The target was a DUF5655 domain-containing protein: MLRDRPPAVIEVYRAIESFINNLGKVETVARDRYVLFRSRRIFVDLSIMQDAVRLVIHLGRRVDNPAFIKIVADSKQVSHVVKITSLAEVKQFEPLLTEAYTFSLG

The starting design was a 93-residue minibinder: GEFDSDFNAKVEYDKDKKTLTVIADVNGKTKTIVLENKDIKDTTVELADGNEIEVVFDKDIGGDTYLIQVIIRVFIKNSDEILFRSITLEVKN

Structure prediction before any mutation:
């Protein structure tokens, strides 16, 4: 999955993975094209692209942020899509990753 | 867009058969995908245009009512573009 990816994208992925796994008991489900982070439910998924980590954050509410390229809602959850290219952006989204984890436990 | 879905999809869960049926309409092409609900399940199916649909579903632990998460991605041939739809079902035991 991470083989043949630029080091900068791998670094971003590793920072996200490390932060999420420190939130609590989290299962990492890795497949060929994506990774899912699961507690009681899936709360984050990501795809490692050539120049970015494409992150999907599942929350119980809609969050307005111009960085989101896509927001998809249903009656129970709102999925927010963002492409992350730097460690600074990872830090920026850490509060929402925490909220997604908490949401997934209820 | 604010509540922007890349494509239309419908999901149906048969709790007696423990099967999830996903009906996706991508670029005017309809594809039906059936998965068994045991744990996290996924499948990838090729469309006629060379794009691929991947369906992942997961069931939480519930009492009388529980959630099934369905995540549907379409991988675009010769592109990094990924189309996305997420649908959550509430199921009553």
């Amino acid at each position: 999955m991470l083989r043949d990816r630029p080091p900068a994208v791998i670094e971003v992925y590793r920072a996200i993975e490390s932060f999420i796994n420190n939130l609590g008991k989290v299962e990492t489900v890795a497949r060929d094209r994506y990774v899912l982070f699961r507690s009681r439910r899936i709360f984050v998924d990501l795809s490692i692209m050539q120049d970015a980590v494409r992150l999907v954050i599942h929350l119980g509410r809609r969050v307005d942020n111009p960085a989101f390229i896509k927001i998809v809602a249903d009656s129970k959850q709102v999925s927010h899509v963002v492409k992350i290219t730097s460690l600074a952006e990872v830090k920026q989204f850490e509060p929402l990753l925490t909220e997604a984890y908490t949401f997934s436990l209820g | 867009g604010e509540f922007d879905s890349d494509f239309n999809a419908k999901v149906e869960y048969d709790k007696d058969k423990k099967t999830l049926t996903v009906i996706a309409d991508v670029n005017g092409k309809t594809k039906t995908i059936v998965l068994e609900n045991k744990d996290i399940k996924d499948t990838t199916v090729e469309l006629a245009d060379g794009n691929e649909i991947e369906v992942v579903f997961d069931k939480d632990i519930g009492g009388d009512t529980y959630l099934i998460q369905v995540i549907i991605r379409v991988f675009i041939k010769n592109s990094d573009e990924i189309l996305f739809r997420s649908i959550t079902l509430e199921v009553k035991n």

The structures and binding effects that follow may be plausible, but all were computed, not measured.

We begin with leucine in place of the binder's Asp80 and serine in place of Thr88. The predicted verdict was greatly reduced binding. Asp80 had rested against target Met49, while Thr88 had hydrogen-bonded to target Asp74 and touched Lys76. The mutant could not be placed reliably, so neither mutation could be singled out.

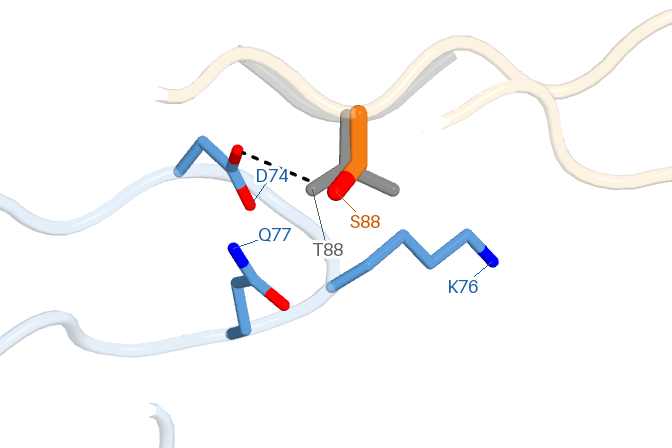
Serine in place of Thr88, with the old side chain gray, the new one orange, and target Asp74, Lys76 and Gln77 blue. In every panel, a dashed line is a polar contact in that particular model; a bond that most other predictions lack is treated as absent in the text.

In round two, leucine in place of Ile40 and valine in place of Ile82 made the design bind worse in the prediction. Position 40 let go of target Val29 and Arg38. The shorter valine only grazed target Arg54, and the backbone hydrogen bond there disappeared.

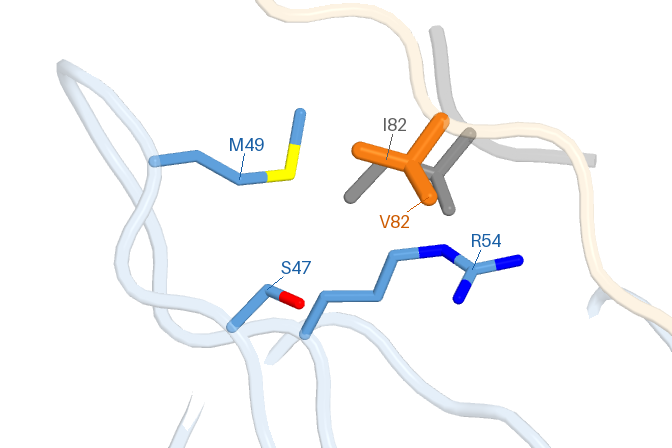
Valine in place of Ile82, near target Ser47, Met49 and Arg54.

The next form, with asparagine in place of Asp60, methionine in place of Ile61 and arginine in place of Glu90, was predicted to grip less tightly. Salt bridges to target Arg40, Arg41 and Lys76 vanished, as did a backbone hydrogen bond to Arg40. Removing acids from so basic a patch probably hurt.

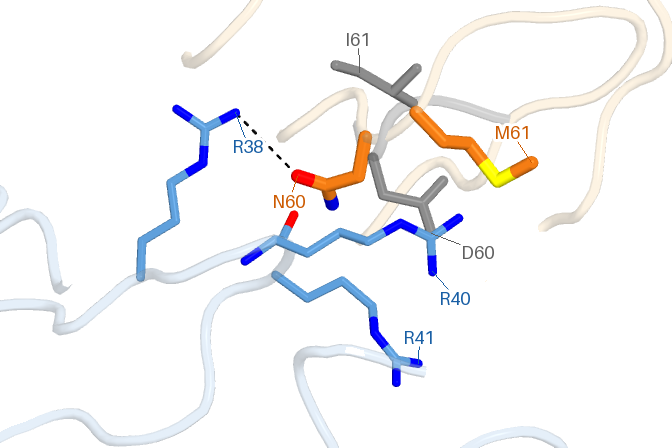
Asparagine and methionine in place of Asp60 and Ile61, near target Arg38, Arg40 and Arg41.

Lysine in place of Glu2, with tyrosine in place of Ile40, appeared to impair modelled binding. Both loop positions lost their partners: Glu2 had formed a salt bridge with target Arg62, which lysine cannot do, and Ile40 had leaned on target Val29 and Arg38.

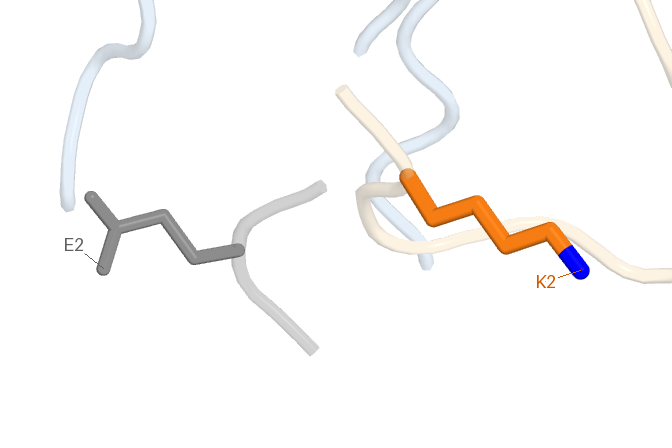
Lysine in place of Glu2, with the parent overlaid on the new pose and no target residue close enough to draw.

For glutamine in place of Asp42 and glutamate in place of Leu67, the computed verdict was essentially unchanged binding, and the parent stayed. Gln42 traded a salt bridge with target Arg31 for a hydrogen bond, while Glu67 left target Arg41 but gained a salt bridge to Lys76. These changes may have cancelled out.

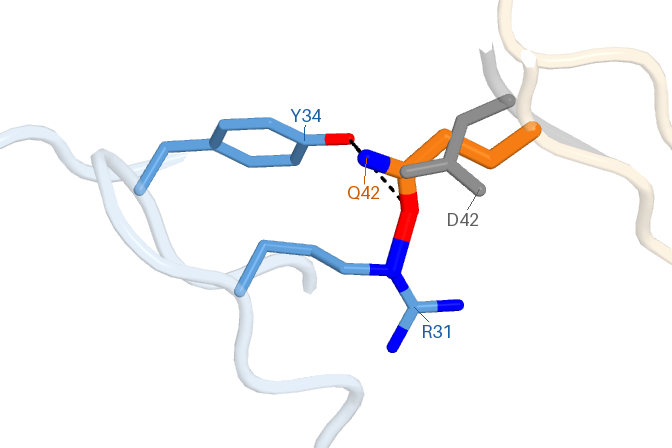
Glutamine in place of Asp42, near target Arg31 and Tyr34.

Round six put histidine in place of Gln69, leucine in place of Ile82 and phenylalanine in place of Arg85, making predicted binding far worse. Gln69 had hydrogen-bonded to target Gln77 and the backbone of target Ile42, Ile82 had held target Arg54, and Arg85 had been peripheral. No trustworthy pose emerged to show what replaced these contacts.

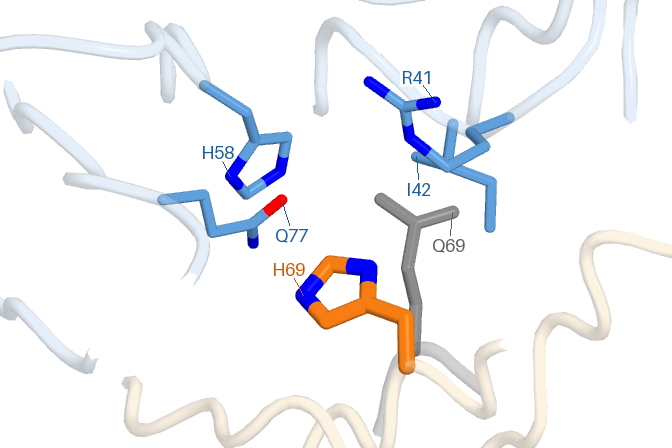
Histidine in place of Gln69, near target Arg41, Ile42, His58 and Gln77.

The form with isoleucine in place of the binder's Val56 and asparagine in place of Gln69 was expected to hold less tightly. The pose shifted, and position 56 moved from target Tyr34 to target Ile42. Asn69 made no lasting contact, suggesting that the amide needed glutamine's extra reach.

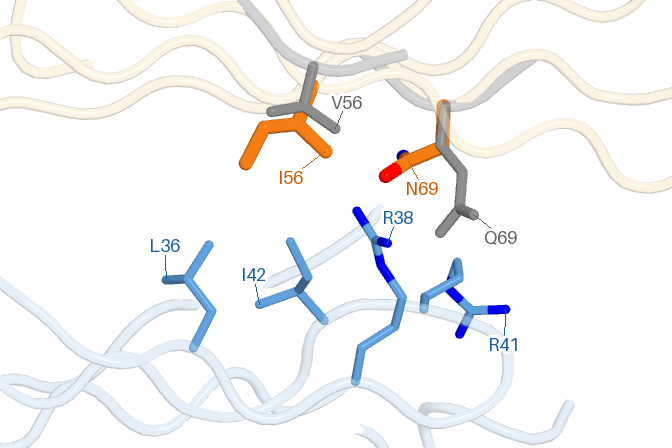
Asparagine and isoleucine in place of Gln69 and Val56, with the parent overlaid, near target Leu36, Arg38, Arg41 and Ile42.

Tyrosine in place of Phe3, isoleucine in place of Asp42 and methionine in place of Arg73 appeared to improve modelled binding, and this became the parent. Tyr3 lay against target Ile71 instead of Ala73. The binder's Ile42 packed against target Arg31, whose salt bridge passed to binder Glu54. Met73 kept contact with target Tyr34 and gave up a salt bridge to Asp45, but also removed a positive charge beside target Arg54. That relief may have helped, though no mutation was tested alone.

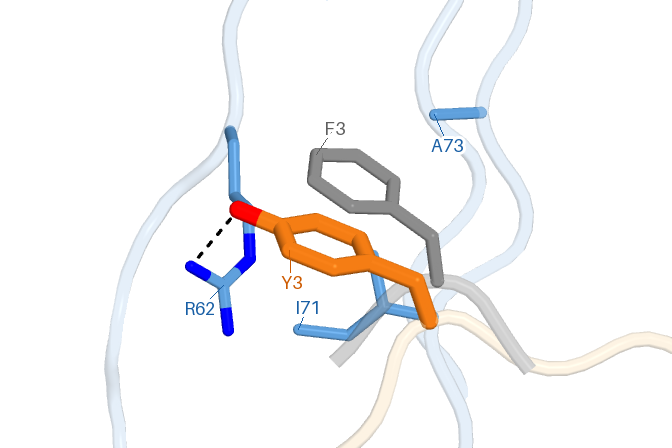
Tyrosine in place of Phe3, near target Arg62, Ile71 and Ala73.

On this parent, the predicted verdict on glutamine in place of Tyr3 and arginine in place of Thr88 was reduced binding. Gln3 exchanged packing against target Ile71 for a hydrogen bond to the Ala73 backbone. Arg88 reached target Lys76 and Phe103, but lost threonine's side-chain hydrogen bond to Asp74 and sat near target Arg41, which probably repelled it.

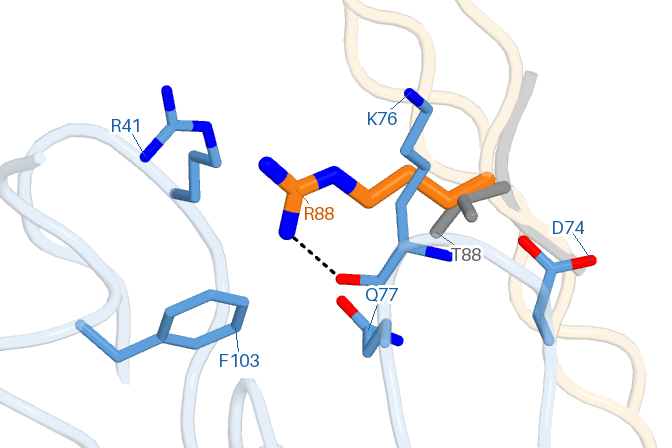
Arginine in place of Thr88, near target Arg41, Asp74, Lys76, Gln77 and Phe103.

In round ten, glutamine in place of both Asp4 and Lys59, with glycine in place of Phe75, made computed binding worse. The first two positions hardly met the target before or after. Phe75 had covered target Arg33 and Tyr34, whereas glycine merely brushed Arg33, so the missing ring was the likeliest cause.

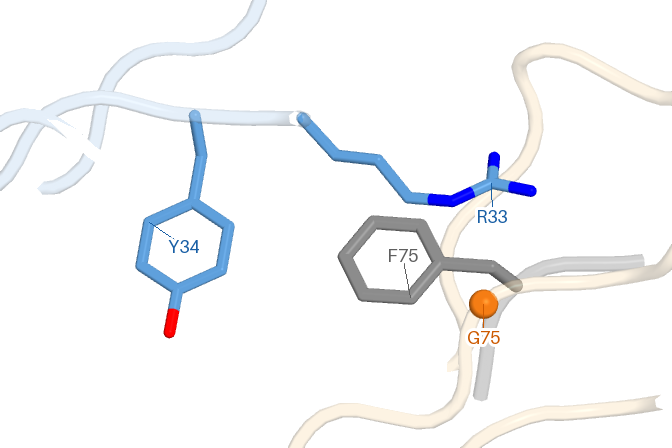
Glycine in place of Phe75, near target Arg33 and Tyr34.

The form with arginine in place of Ser5, valine in place of Phe84 and asparagine in place of Thr88 was predicted to grip about as tightly, and was not kept. Val84 lost most of the ring's packing against target Val56, Lys70, Val72 and Ser79, and Asn88 bonded to target Gln77 instead of Asp74. New contacts, including a hydrogen bond from Arg5 to the target's Ala73 backbone, may have compensated.

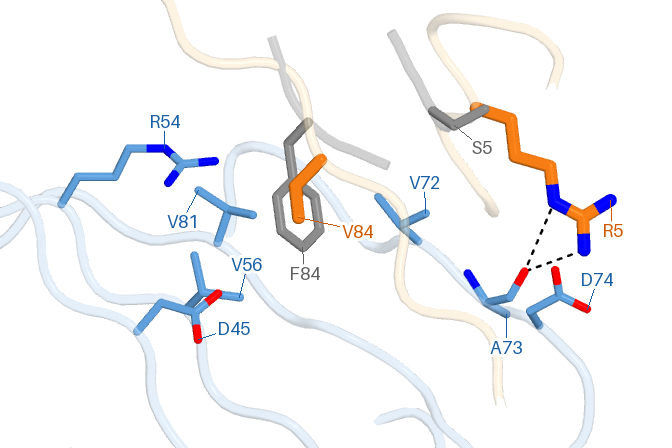
Valine and arginine in place of Phe84 and Ser5, with target residues including Arg54, Val56, Val72 and Ala73.

Aspartate in place of Ser5 and leucine in place of the binder's Ile42 appeared to have no real effect on modelled binding, so the parent stood. Position 5 loosened its contact with target Val72, and leucine lay against target Arg31 much as its isomer had.

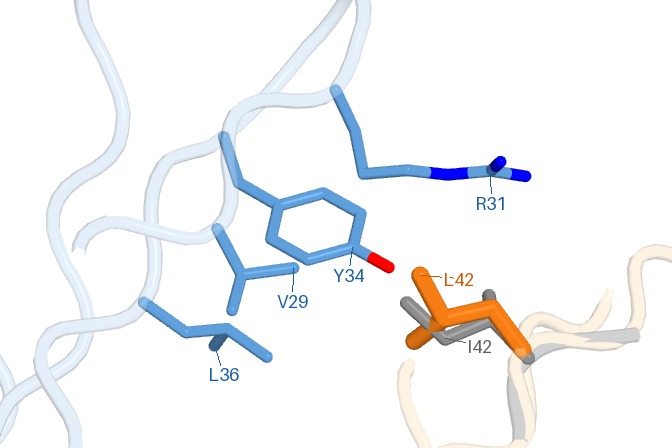
Leucine in place of binder Ile42, near target Val29, Arg31, Tyr34 and Leu36.

For valine in place of the binder's Ile71 and isoleucine in place of Glu90, the computed verdict was weaker binding. The smaller valine no longer packed against target Ile42 and His58, and Ile90 could not keep the salt bridge to target Lys76. Either loss could have mattered.

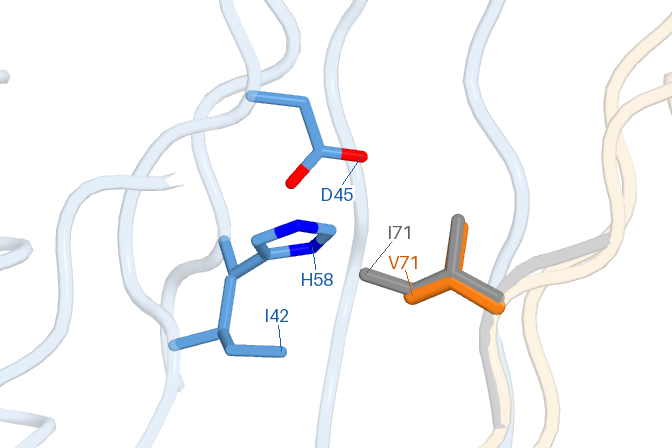
Valine in place of binder Ile71, near target Ile42, Asp45 and His58.

In round fourteen, aspartate in place of Glu2 and glutamate in place of Ile40 made the design bind better in the prediction, and both were carried forward. The contacts did not explain it: Asp2 only skimmed target Ile71, and position 40 lost its packing against target Arg38. Extra negative charge might have suited the basic surface from a distance.

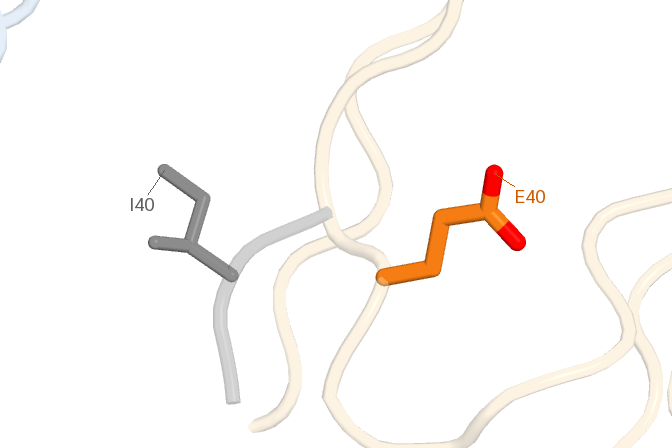
Glutamate in place of Ile40, with the parent overlaid on the new pose and no target residue close enough to draw.

The form with alanine in place of Val11 and asparagine in place of Arg85 was predicted to grip more tightly, and became the parent. Position 11 stayed off the interface and position 85 still only grazed target Val72, although Tyr3 gained packing against target Ile69 and Lys70. Any benefit was presumably indirect, perhaps from shedding another positive charge.

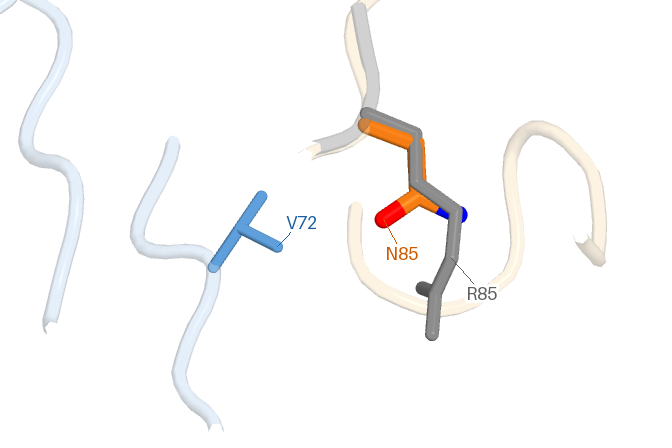
Asparagine in place of Arg85, near target Val72.

Glutamate in place of Asp58 and phenylalanine in place of Asn85 appeared to leave modelled binding about the same, and neither was adopted. The longer acid preserved the salt bridge to target Arg38 and the contact with target Ile42. Phe85 settled against target Val72 without evident gain.

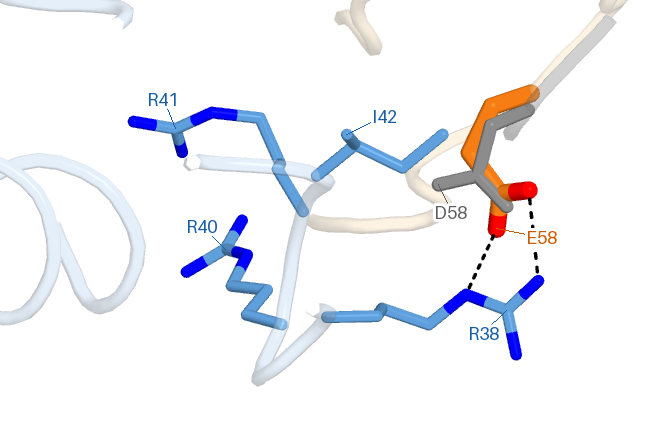
Glutamate in place of Asp58, near target Arg38, Arg40, Arg41 and Ile42.

The best design therefore came from round fifteen, carrying Asp2, Tyr3, Ala11, Glu40, Ile42, Met73 and Asn85. Its interface was confidently modelled, and it was predicted to bind far better than the starting design.

Its sequence was: GDYDSDFNAKAEYDKDKKTLTVIADVNGKTKTIVLENKDEKITTVELADGNEIEVVFDKDIGGDTYLIQVIIMVFIKNSDEILFNSITLEVKN

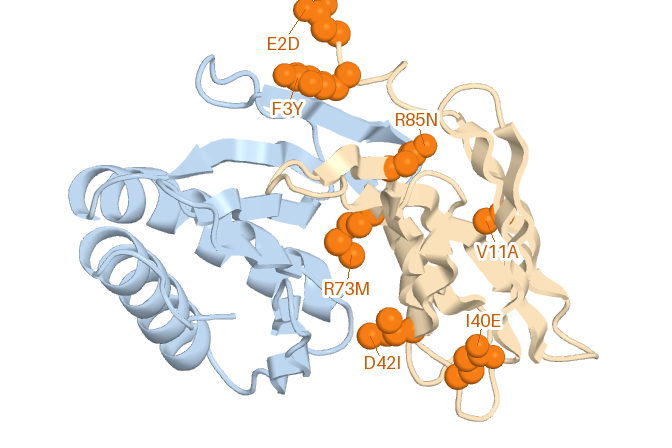
The whole complex, with the target pale blue, the binder pale orange and the mutated side chains as orange spheres.

So what did this target want? The predictions favored binder acids facing its basic residues: Asp6 at Lys70, Glu52 at Arg33, Glu54 at Arg31, either acid at position 58 for Arg38, Asp60 at Arg40 and Arg41, and Glu90 at Lys76. They favored nonpolar packing from binder Val56, Met73 and Phe75 around target Tyr34, from binder Ile71 on target Ile42, and from Ile82 on target Arg54. Binder Gln69 and Thr88 supplied hydrogen bonds, while positions 42, 84 and 88 tolerated some substitutions in combination.

Because mutations always came in groups, the warnings remain inferences. The predictions argued against adding positive charge near the target's arginines, removing the acids at binder positions 60 and 90, replacing Gln69, or trimming the side chains at 71, 75 and 82.